The target is a GrpB family protein from Hyphomicrobiales. Its site spans strands, helices and loops, with a mix of aromatic, aliphatic and charged side chains.

Target sequence: MSFIRRQSIEVVDYDPAWPKLFEEIRARIELLLLGLVTEIHHIGSTSVPGLCAKPKIDIDIIFRQPAKILEGIARMQATGDYTFHGELYQDNRWVFTTSQVSPGQRLYLSAPEHPAHLHRILFRDYLRRHPEEAATYATLKQRLAAEAINDWDHYTGGKGPFVTDIVNRAMAENSLKIGR

The starting design, a 68-residue minibinder: MVKRLSKEEALRLLEERKDKFDPVTYASLRAQAEEGRPFVFVEVNGKSRVLPVESDDVYDVIEAMAGF

Folding the sequences together gives this model.
Amino acid sequence: MSFIRRQSIEVVDYDPAWPKLFEEIRARIELLLLGLVTEIHHIGSTSVPGLCAKPKIDIDIIFRQPAKILEGIARMQATGDYTFHGELYQDNRWVFTTSQVSPGQRLYLSAPEHPAHLHRILFRDYLRRHPEEAATYATLKQRLAAEAINDWDHYTGGKGPFVTDIVNRAMAENSLKIGR
Amino acid sequence: MVKRLSKEEALRLLEERKDKFDPVTYASLRAQAEEGRPFVFVEVNGKSRVLPVESDDVYDVIEAMAGF
């Protein structure tokens, strides 16, 4: 039997160097994918100032159109710097990671206006505007990490309701602004 | 749940799941397995995947699969 025991989940304090690291990564990706992409966004917990996180830089990469994504995949694979995980969610999002440098990177490739990308931006921007909810999320993550020693299902599943609630509140807030 | 796969297990599981990939993605995953890159089977929140990993630490992959 070759089961891998789950490791301790490490949530660290916010590192103010993370935005600069994102900008360095963005600059490299812009060059690598020149002509293919329109937007590169820092997402996830490391994109929210003051929020504790696993130290991973999450990045949404938005292509000009769906047909360009396969070319982007080929360019990223040709570098040898990333691990390609395929269409991880089976919803037209492709995933690369790298841990060759620290902190590691998780790169999500999608078409314009993909619902998951829109939700990730809404989540990020809401927490940036609402530090009290970012603090609530931090407390939740720390509790789940402590409870979920060797149990990633508990950690990942336990965050879902909060993320959904924040996205719903963000959509309601933006709809009131837009639906004037 | 995470389970480390032998090369033969990874190739078998990729073939069994072939219809879940576009052909370019399948070819890339299969080539990685043939080259000896480590693979894992991951089951999280009722979803399962056969994935390459960069190292023995698979938790980067698990978090990517969770979609946060």
């Amino acid at each position: 039997m070759s089961f891998i025991r789950r490791q301790s989940i490490e949530v660290v304090d916010y590192d103010p160097a993370w935005p600069k690291l994102f900008e360095e990564i963005r600059a490299r990706i812009e060059l690598l994918l020149l002509g293919l992409v329109t937007e590169i966004h820092h997402i996830g917990s490391t994109s929210v100032p003051g929020l504790c996180a696993k130290p991973k830089i999450d990045i949404d990469i938005i292509f000009r159109q769906p047909a360009k994504i396969l070319e982007g995949i080929a360019r990223m694979q040709a570098t040898g710097d990333y691990t390609f995980h395929g269409e991880l969610y089976q919803d037209n999002r492709w995933v690369f990671t790298t841990s060759q440098v620290s902190p590691g990177q998780r790169l999500y490739l999608s078409a314009p206006e993909h619902p998951a990308h829109l939700h990730r931006i809404l989540f990020r921007d809401y927490l940036r505007r609402h530090p009290e909810e970012a603090a609530t999320y931090a407390t939740l993550k720390q509790r789940l990490a402590a409870e979920a020693i060797n149990d990633w299902d508990h950690y990942t599943g336990g965050k879902g309701p909060f993320v959904t609630d924040i996205v719903n509140r963000a959509m309601a807030e933006n709809s009131l602004k837009i639906g004037r | 749940m995470v389970k480390r796969l032998s090369k033969e297990e990874a190739l078998r599981l990729l073939e069994e799941r072939k219809d879940k990939f576009d052909p370019v993605t399948y070819a890339s995953l299969r080539a990685q397995a043939e080259e000896g890159r480590p693979f894992v089977f991951v089951e999280v929140n009722g979803k399962s995947r056969v994935l390459p990993v960069e190292s023995d630490d698979v938790y980067d992959v698990i978090e990517a699969m969770a979609g946060f």

Every structure and binding effect described here is predicted by computation, not measured. Each candidate edits the best binder so far, called the incumbent, and is compared with it.

## Serine 55 and methionine 65

What follows from changing serine 55 to glutamate in a loop and methionine 65 to phenylalanine in helix 3? The pair is predicted to be strongly beneficial, and both edits carry forward. The starting binder cannot be placed reliably on the target, whereas Phe65 now rests against target His85, Leu88 and Val95. Glu55 finds no lasting partner. An aromatic ring plausibly suits this largely hydrophobic patch, though neither edit is tested alone.

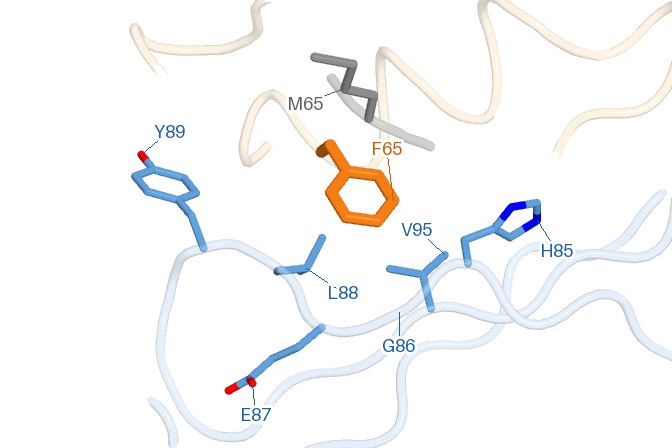
Methionine 65 to phenylalanine near target His85, Leu88 and Val95, with the old side chain gray, the new orange and target residues blue. Dashes in these pictures mark polar contacts in a single prediction; the text counts only contacts that most of the models share.

## Aspartate 57 and phenylalanine 68

How do two loop edits, aspartate 57 to glutamine and phenylalanine 68 to tyrosine, fare? They are predicted to be deleterious, so the incumbent stays. Gln57 trades glancing contacts for a hydrogen bond to the target's Thr98 backbone. Position 68 leaves target Thr156 for His119, Arg120 and Val163, hydrogen bonding to the histidine. Packing lost elsewhere, on target Thr83 and Ser99, may outweigh these gains.

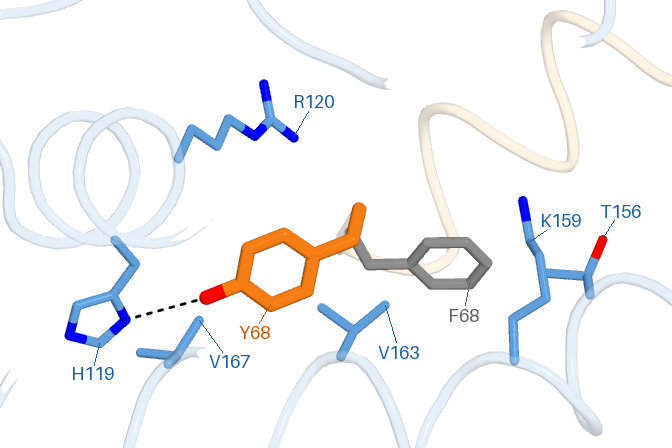
Phenylalanine 68 to tyrosine, with target His119, Arg120, Thr156 and Val163.

## Alanine 64

What does alanine 64 to isoleucine do in helix 3? It is predicted to stabilize the complex and is kept. Alanine touches target Val95 and Tyr108; isoleucine instead meets His85, Leu88 and Arg106, and its backbone hydrogen bonds to Tyr89. The larger hydrophobic side chain probably fills this space better. Binder Thr25 and Arg49 also gain hydrogen bonds to the target backbone.

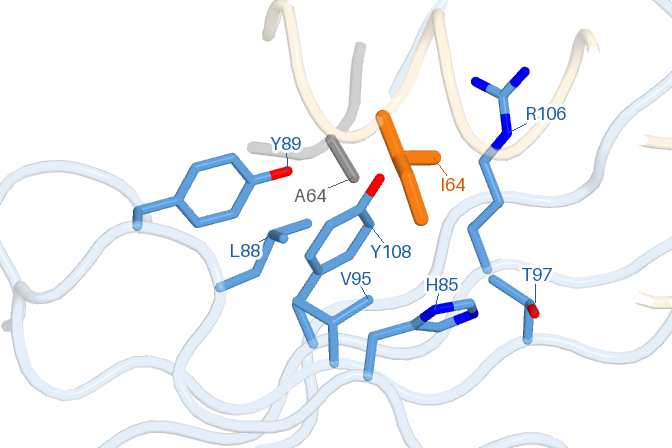
Alanine 64 to isoleucine, with target His85, Leu88, Tyr89 and Arg106.

## Leucine 29 and isoleucine 64

What about leucine 29 to phenylalanine in helix 2, with isoleucine 64 to arginine? This candidate is predicted to be strongly deleterious and is dropped. Phe29 lies against target His85 and Gly86, where leucine only grazed the surface. Arg64 gives up target Leu88 and sits against Arg106. Swapping hydrophobic contact for a positive charge beside another arginine is a plausible cost, but Phe29 may contribute.

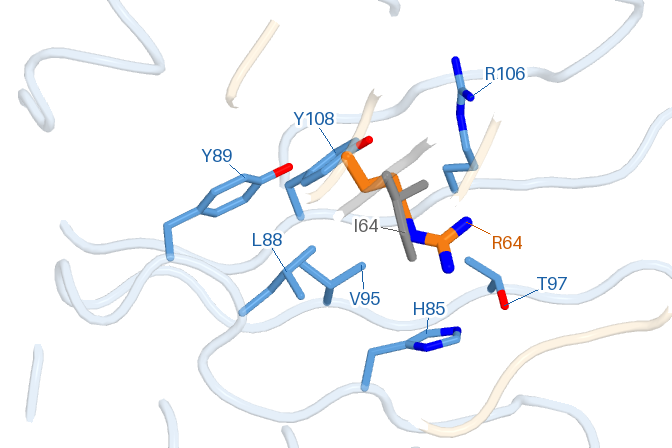
Isoleucine 64 to arginine, with target His85, Leu88, Thr97 and Arg106.

## Phenylalanine 68

How does phenylalanine 68 to tyrosine behave alone? It is predicted to destabilize the complex, so phenylalanine stays. In this incumbent the terminal ring brushes target Arg106, Tyr108, Arg120, Lys159 and Val163, while tyrosine brushes only Val163. The added hydroxyl may favor a less useful ring position, although such faint contacts explain little.

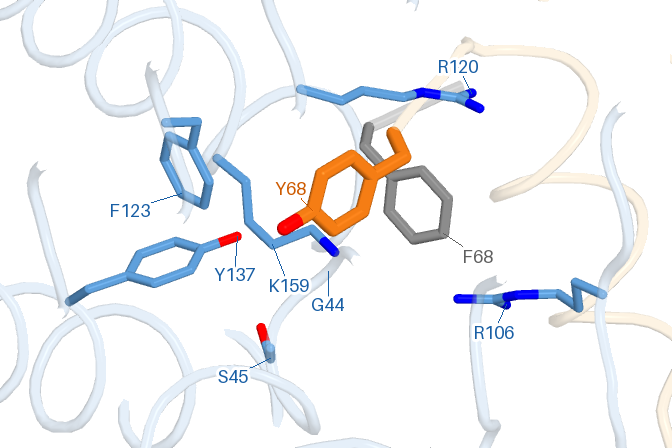
Phenylalanine 68 to tyrosine, with target Arg106, Arg120 and Lys159.

## Leucine 14 and arginine 49

What comes of leucine 14 to isoleucine in helix 1 and arginine 49 to tyrosine in strand 3? The predicted effect is deleterious, and neither is kept. Position 14 has no persistent target contact in either form. Arg49 hydrogen bonds to target Gln90 and the Leu88 backbone, whereas tyrosine simply leans on Leu88. Losing those bonds may matter more than the polar contacts gained elsewhere.

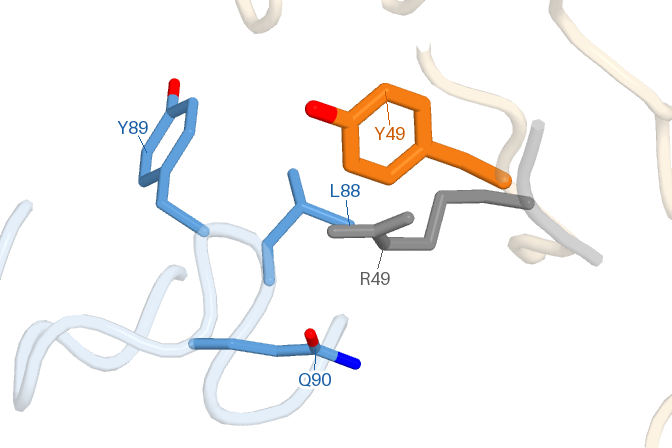
Arginine 49 to tyrosine, with target Leu88, Tyr89 and Gln90.

## Threonine 25 and isoleucine 64

Where do threonine 25 to glutamine in helix 2 and isoleucine 64 to phenylalanine lead? They are predicted to destabilize the complex greatly and are discarded. In the incumbent, Thr25 touches target Gly86 and hydrogen bonds to the Glu87 backbone, while Ile64 sits among target His85, Leu88 and Arg106. The candidate has no dependable placement to compare. Either larger side chain might crowd this stretch.

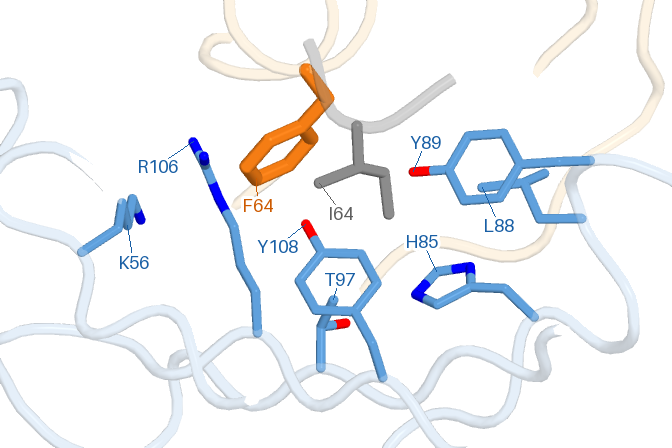
Isoleucine 64 to phenylalanine, laid onto the earlier design's pose, with target His85, Leu88 and Arg106.

## Arginine 4 and glutamate 63

What happens with arginine 4 to glutamine in strand 1 and glutamate 63 to proline in helix 3? The pair is predicted to be deleterious, leaving the incumbent in place. The binder docks differently: position 4 leaves target Ile4, and position 63 exchanges salt bridges with target Lys54, Arg106 and Lys159 for contact with His119. Proline removes the charge and can distort a helix, either of which could contribute.

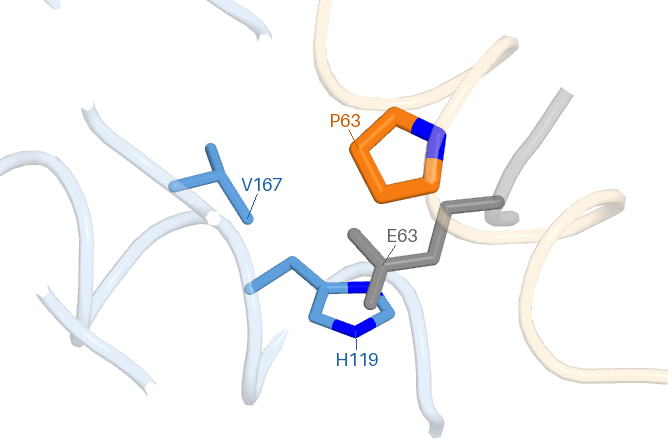
Glutamate 63 to proline, with the old binder laid onto the new pose near target His119 and Val167.

## Tyrosine 59 and isoleucine 62

How does helix 3 respond to tyrosine 59 to aspartate and isoleucine 62 to valine? Together they are predicted to be beneficial, giving a new incumbent. Both positions still touch target Trp152, and the hydrogen bond from position 59 moves from the target's Arg5 backbone to that of Gln7. Binder Val2 gains backbone pairing with target Ile4, and binder Val44 reaches Trp152. Smaller side chains may let these segments settle closer, though the credit cannot be divided.

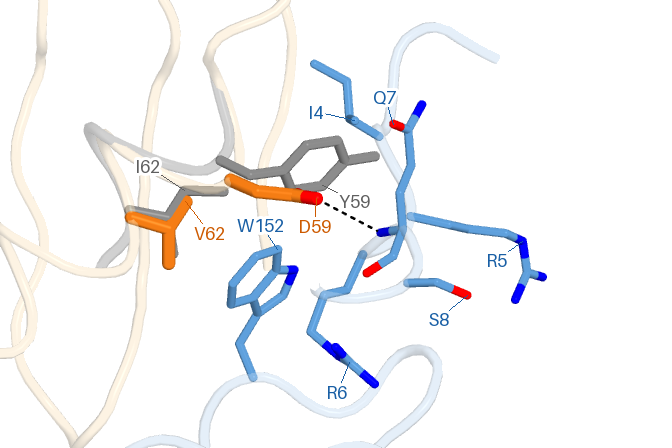
Tyrosine 59 to aspartate and isoleucine 62 to valine, with target Ile4, Arg5, Gln7 and Trp152.

## Lysine 20

Does lysine 20 to methionine in helix 1 make a difference? It is predicted to be deleterious, and lysine remains. Both residues hydrogen bond to target Gln90 through their backbone. Some contacts change elsewhere, but the local ones do not explain the result.

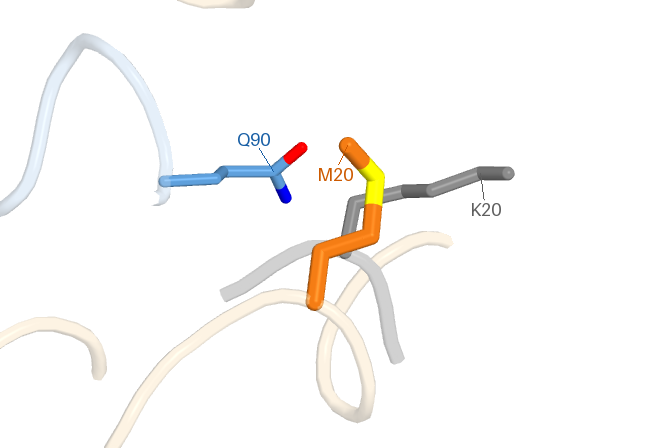
Lysine 20 to methionine, with target Gln90.

## Valine 24 and glutamate 63

What if valine 24 to alanine in helix 2 accompanies glutamate 63 to arginine? A large destabilization is predicted, and the incumbent stands. Ala24 loses valine's contact with target Leu70. Arg63 forfeits salt bridges to target Lys54 and Arg106 and brings its positive charge close to Lys54. Repulsion is a likely cause, possibly compounded by the lost packing.

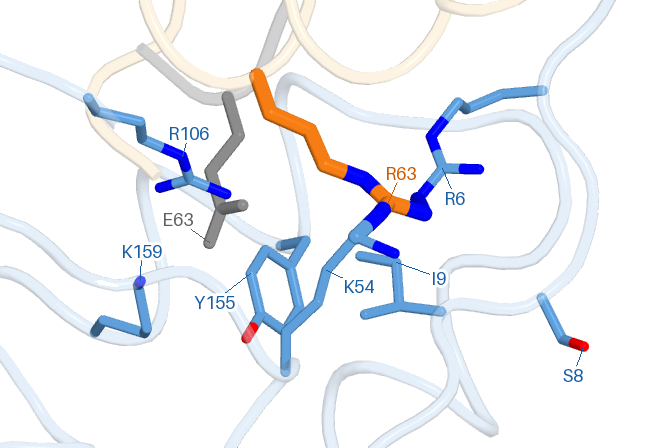
Glutamate 63 to arginine, with target Lys54, Arg106 and Lys159.

## Valine 44 and phenylalanine 68

How does valine 44 to aspartate in strand 2 combine with phenylalanine 68 to tyrosine? The combination is predicted to be strongly deleterious and is set aside. No reliable bound arrangement emerges. The incumbent's Val44 nestles against target Trp152, Asp153 and Thr156, and its Phe68 against target Tyr155, Thr156 and Lys159. A carboxylate beside Asp153 would probably be unfavorable, adding to a tyrosine edit already predicted to hurt alone.

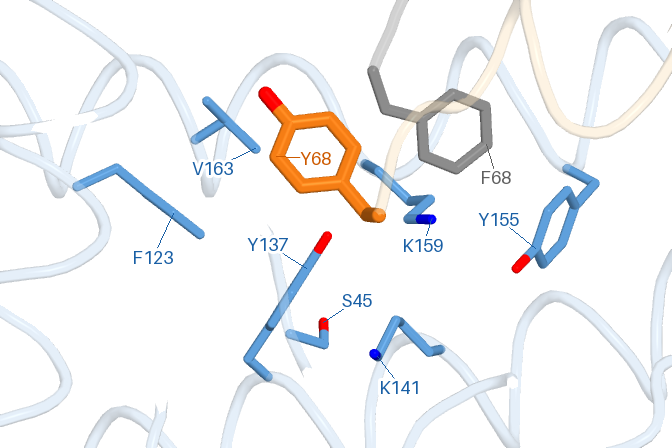
Phenylalanine 68 to tyrosine, laid onto the earlier design's pose, with target Tyr155, Lys159 and Val163.

## Aspartate 59 and phenylalanine 68

What results from returning aspartate 59 to tyrosine while changing phenylalanine 68 to tyrosine? These edits are predicted to destabilize the complex substantially, and neither carries forward. Tyr59 touches target Gln7 and Trp152 but lacks aspartate's hydrogen bond. Position 68 loses its backbone bond to target Arg120 and its packing against Tyr155 and Lys159. Binder Val2 also unpairs from target Ile4, suggesting, without proving, that Asp59 supports that pairing.

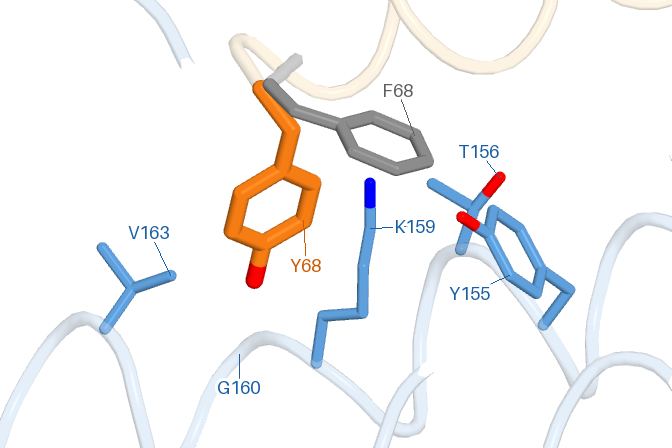
Phenylalanine 68 to tyrosine, with target Tyr155, Thr156, Lys159, Gly160 and Val163.

## Lysine 3 and asparagine 45

What is the effect of lysine 3 to arginine in strand 1 and asparagine 45 to glycine in a loop? It is predicted to be roughly neutral, so the incumbent is retained. Position 3 moves from target Ser2 and Phe3 to Met1. Gly45 loses a hydrogen bond to target Thr156 but preserves the backbone bond to Asp153. Neither original side chain appears essential, unless opposing effects cancel.

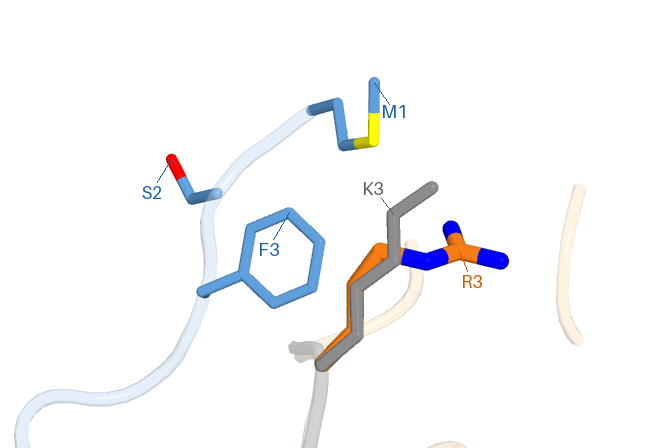
Lysine 3 to arginine, with target Met1, Ser2 and Phe3.

## Serine 28

How does serine 28 to threonine fare in helix 2? The edit is predicted to be deleterious and is not adopted. Serine hydrogen bonds to target Gln77 and touches Phe84; threonine touches both but makes no such bond. Its extra methyl group may turn the hydroxyl away from its partner.

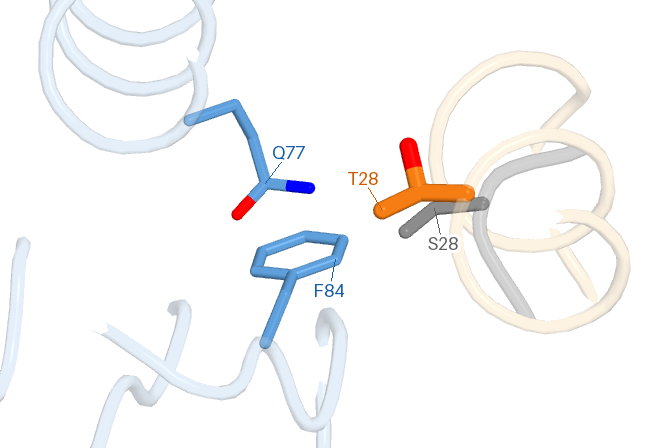
Serine 28 to threonine, with target Gln77 and Phe84.

## Arginine 49 and leucine 51

What do arginine 49 to threonine and leucine 51 to serine do in strand 3? They are predicted to be about neutral, and the incumbent holds. Thr49 loses arginine's contact with target Leu88, while Ser51 replaces a faint touch on Leu88 with a hydrogen bond to target His85. The binder shifts, and gains and losses apparently balance.

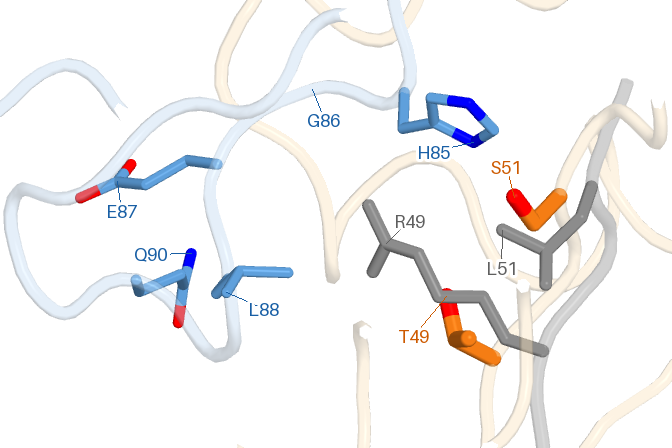
Arginine 49 to threonine and leucine 51 to serine, with target His85, Leu88 and Gln90.

## What the target wants

The best design carries serine 55 to glutamate, tyrosine 59 to aspartate, isoleucine 62 to valine, alanine 64 to isoleucine and methionine 65 to phenylalanine. Together they are predicted to stabilize the complex greatly relative to the start, with a confidently modelled interface.

Its sequence: MVKRLSKEEALRLLEERKDKFDPVTYASLRAQAEEGRPFVFVEVNGKSRVLPVEEDDVDDVVEIFAGF

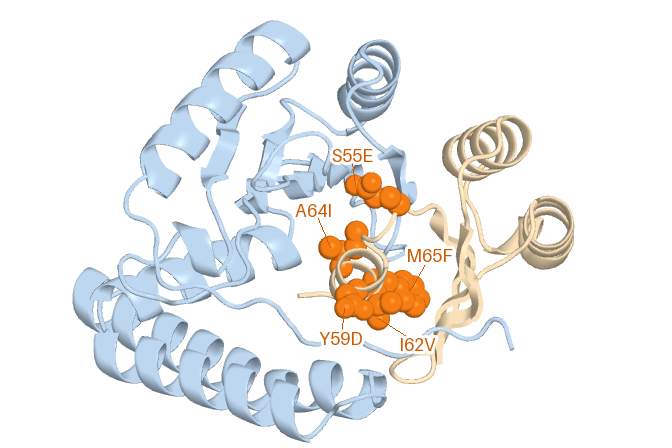
The whole final complex, with the target pale blue, the binder pale orange and side chains that differ from the start as orange spheres.

The predictions favor a helix 3 that combines hydrophobic and acidic side chains. Binder Ile64 and Phe65 cover target Leu88, while binder Asp60 and Glu63 form salt bridges with target Lys54 and Arg106. Around target Trp152, they favor compact binder residues: Val44, Asp59 and Val62. At the edges, the binder's first strand pairs with target Ser2 and Ile4, its small hydroxyl residues Thr25 and Ser28 supply hydrogen bonds, and its Phe68 lies along a target helix.

On the evidence of single edits, the predictions advise against methionine at binder position 20, threonine at 28 and tyrosine at 68. Less certainly, because these come in pairs with other edits, they disfavor arginine or proline at 63, arginine or phenylalanine at 64, glutamine at 25 and aspartate at 44.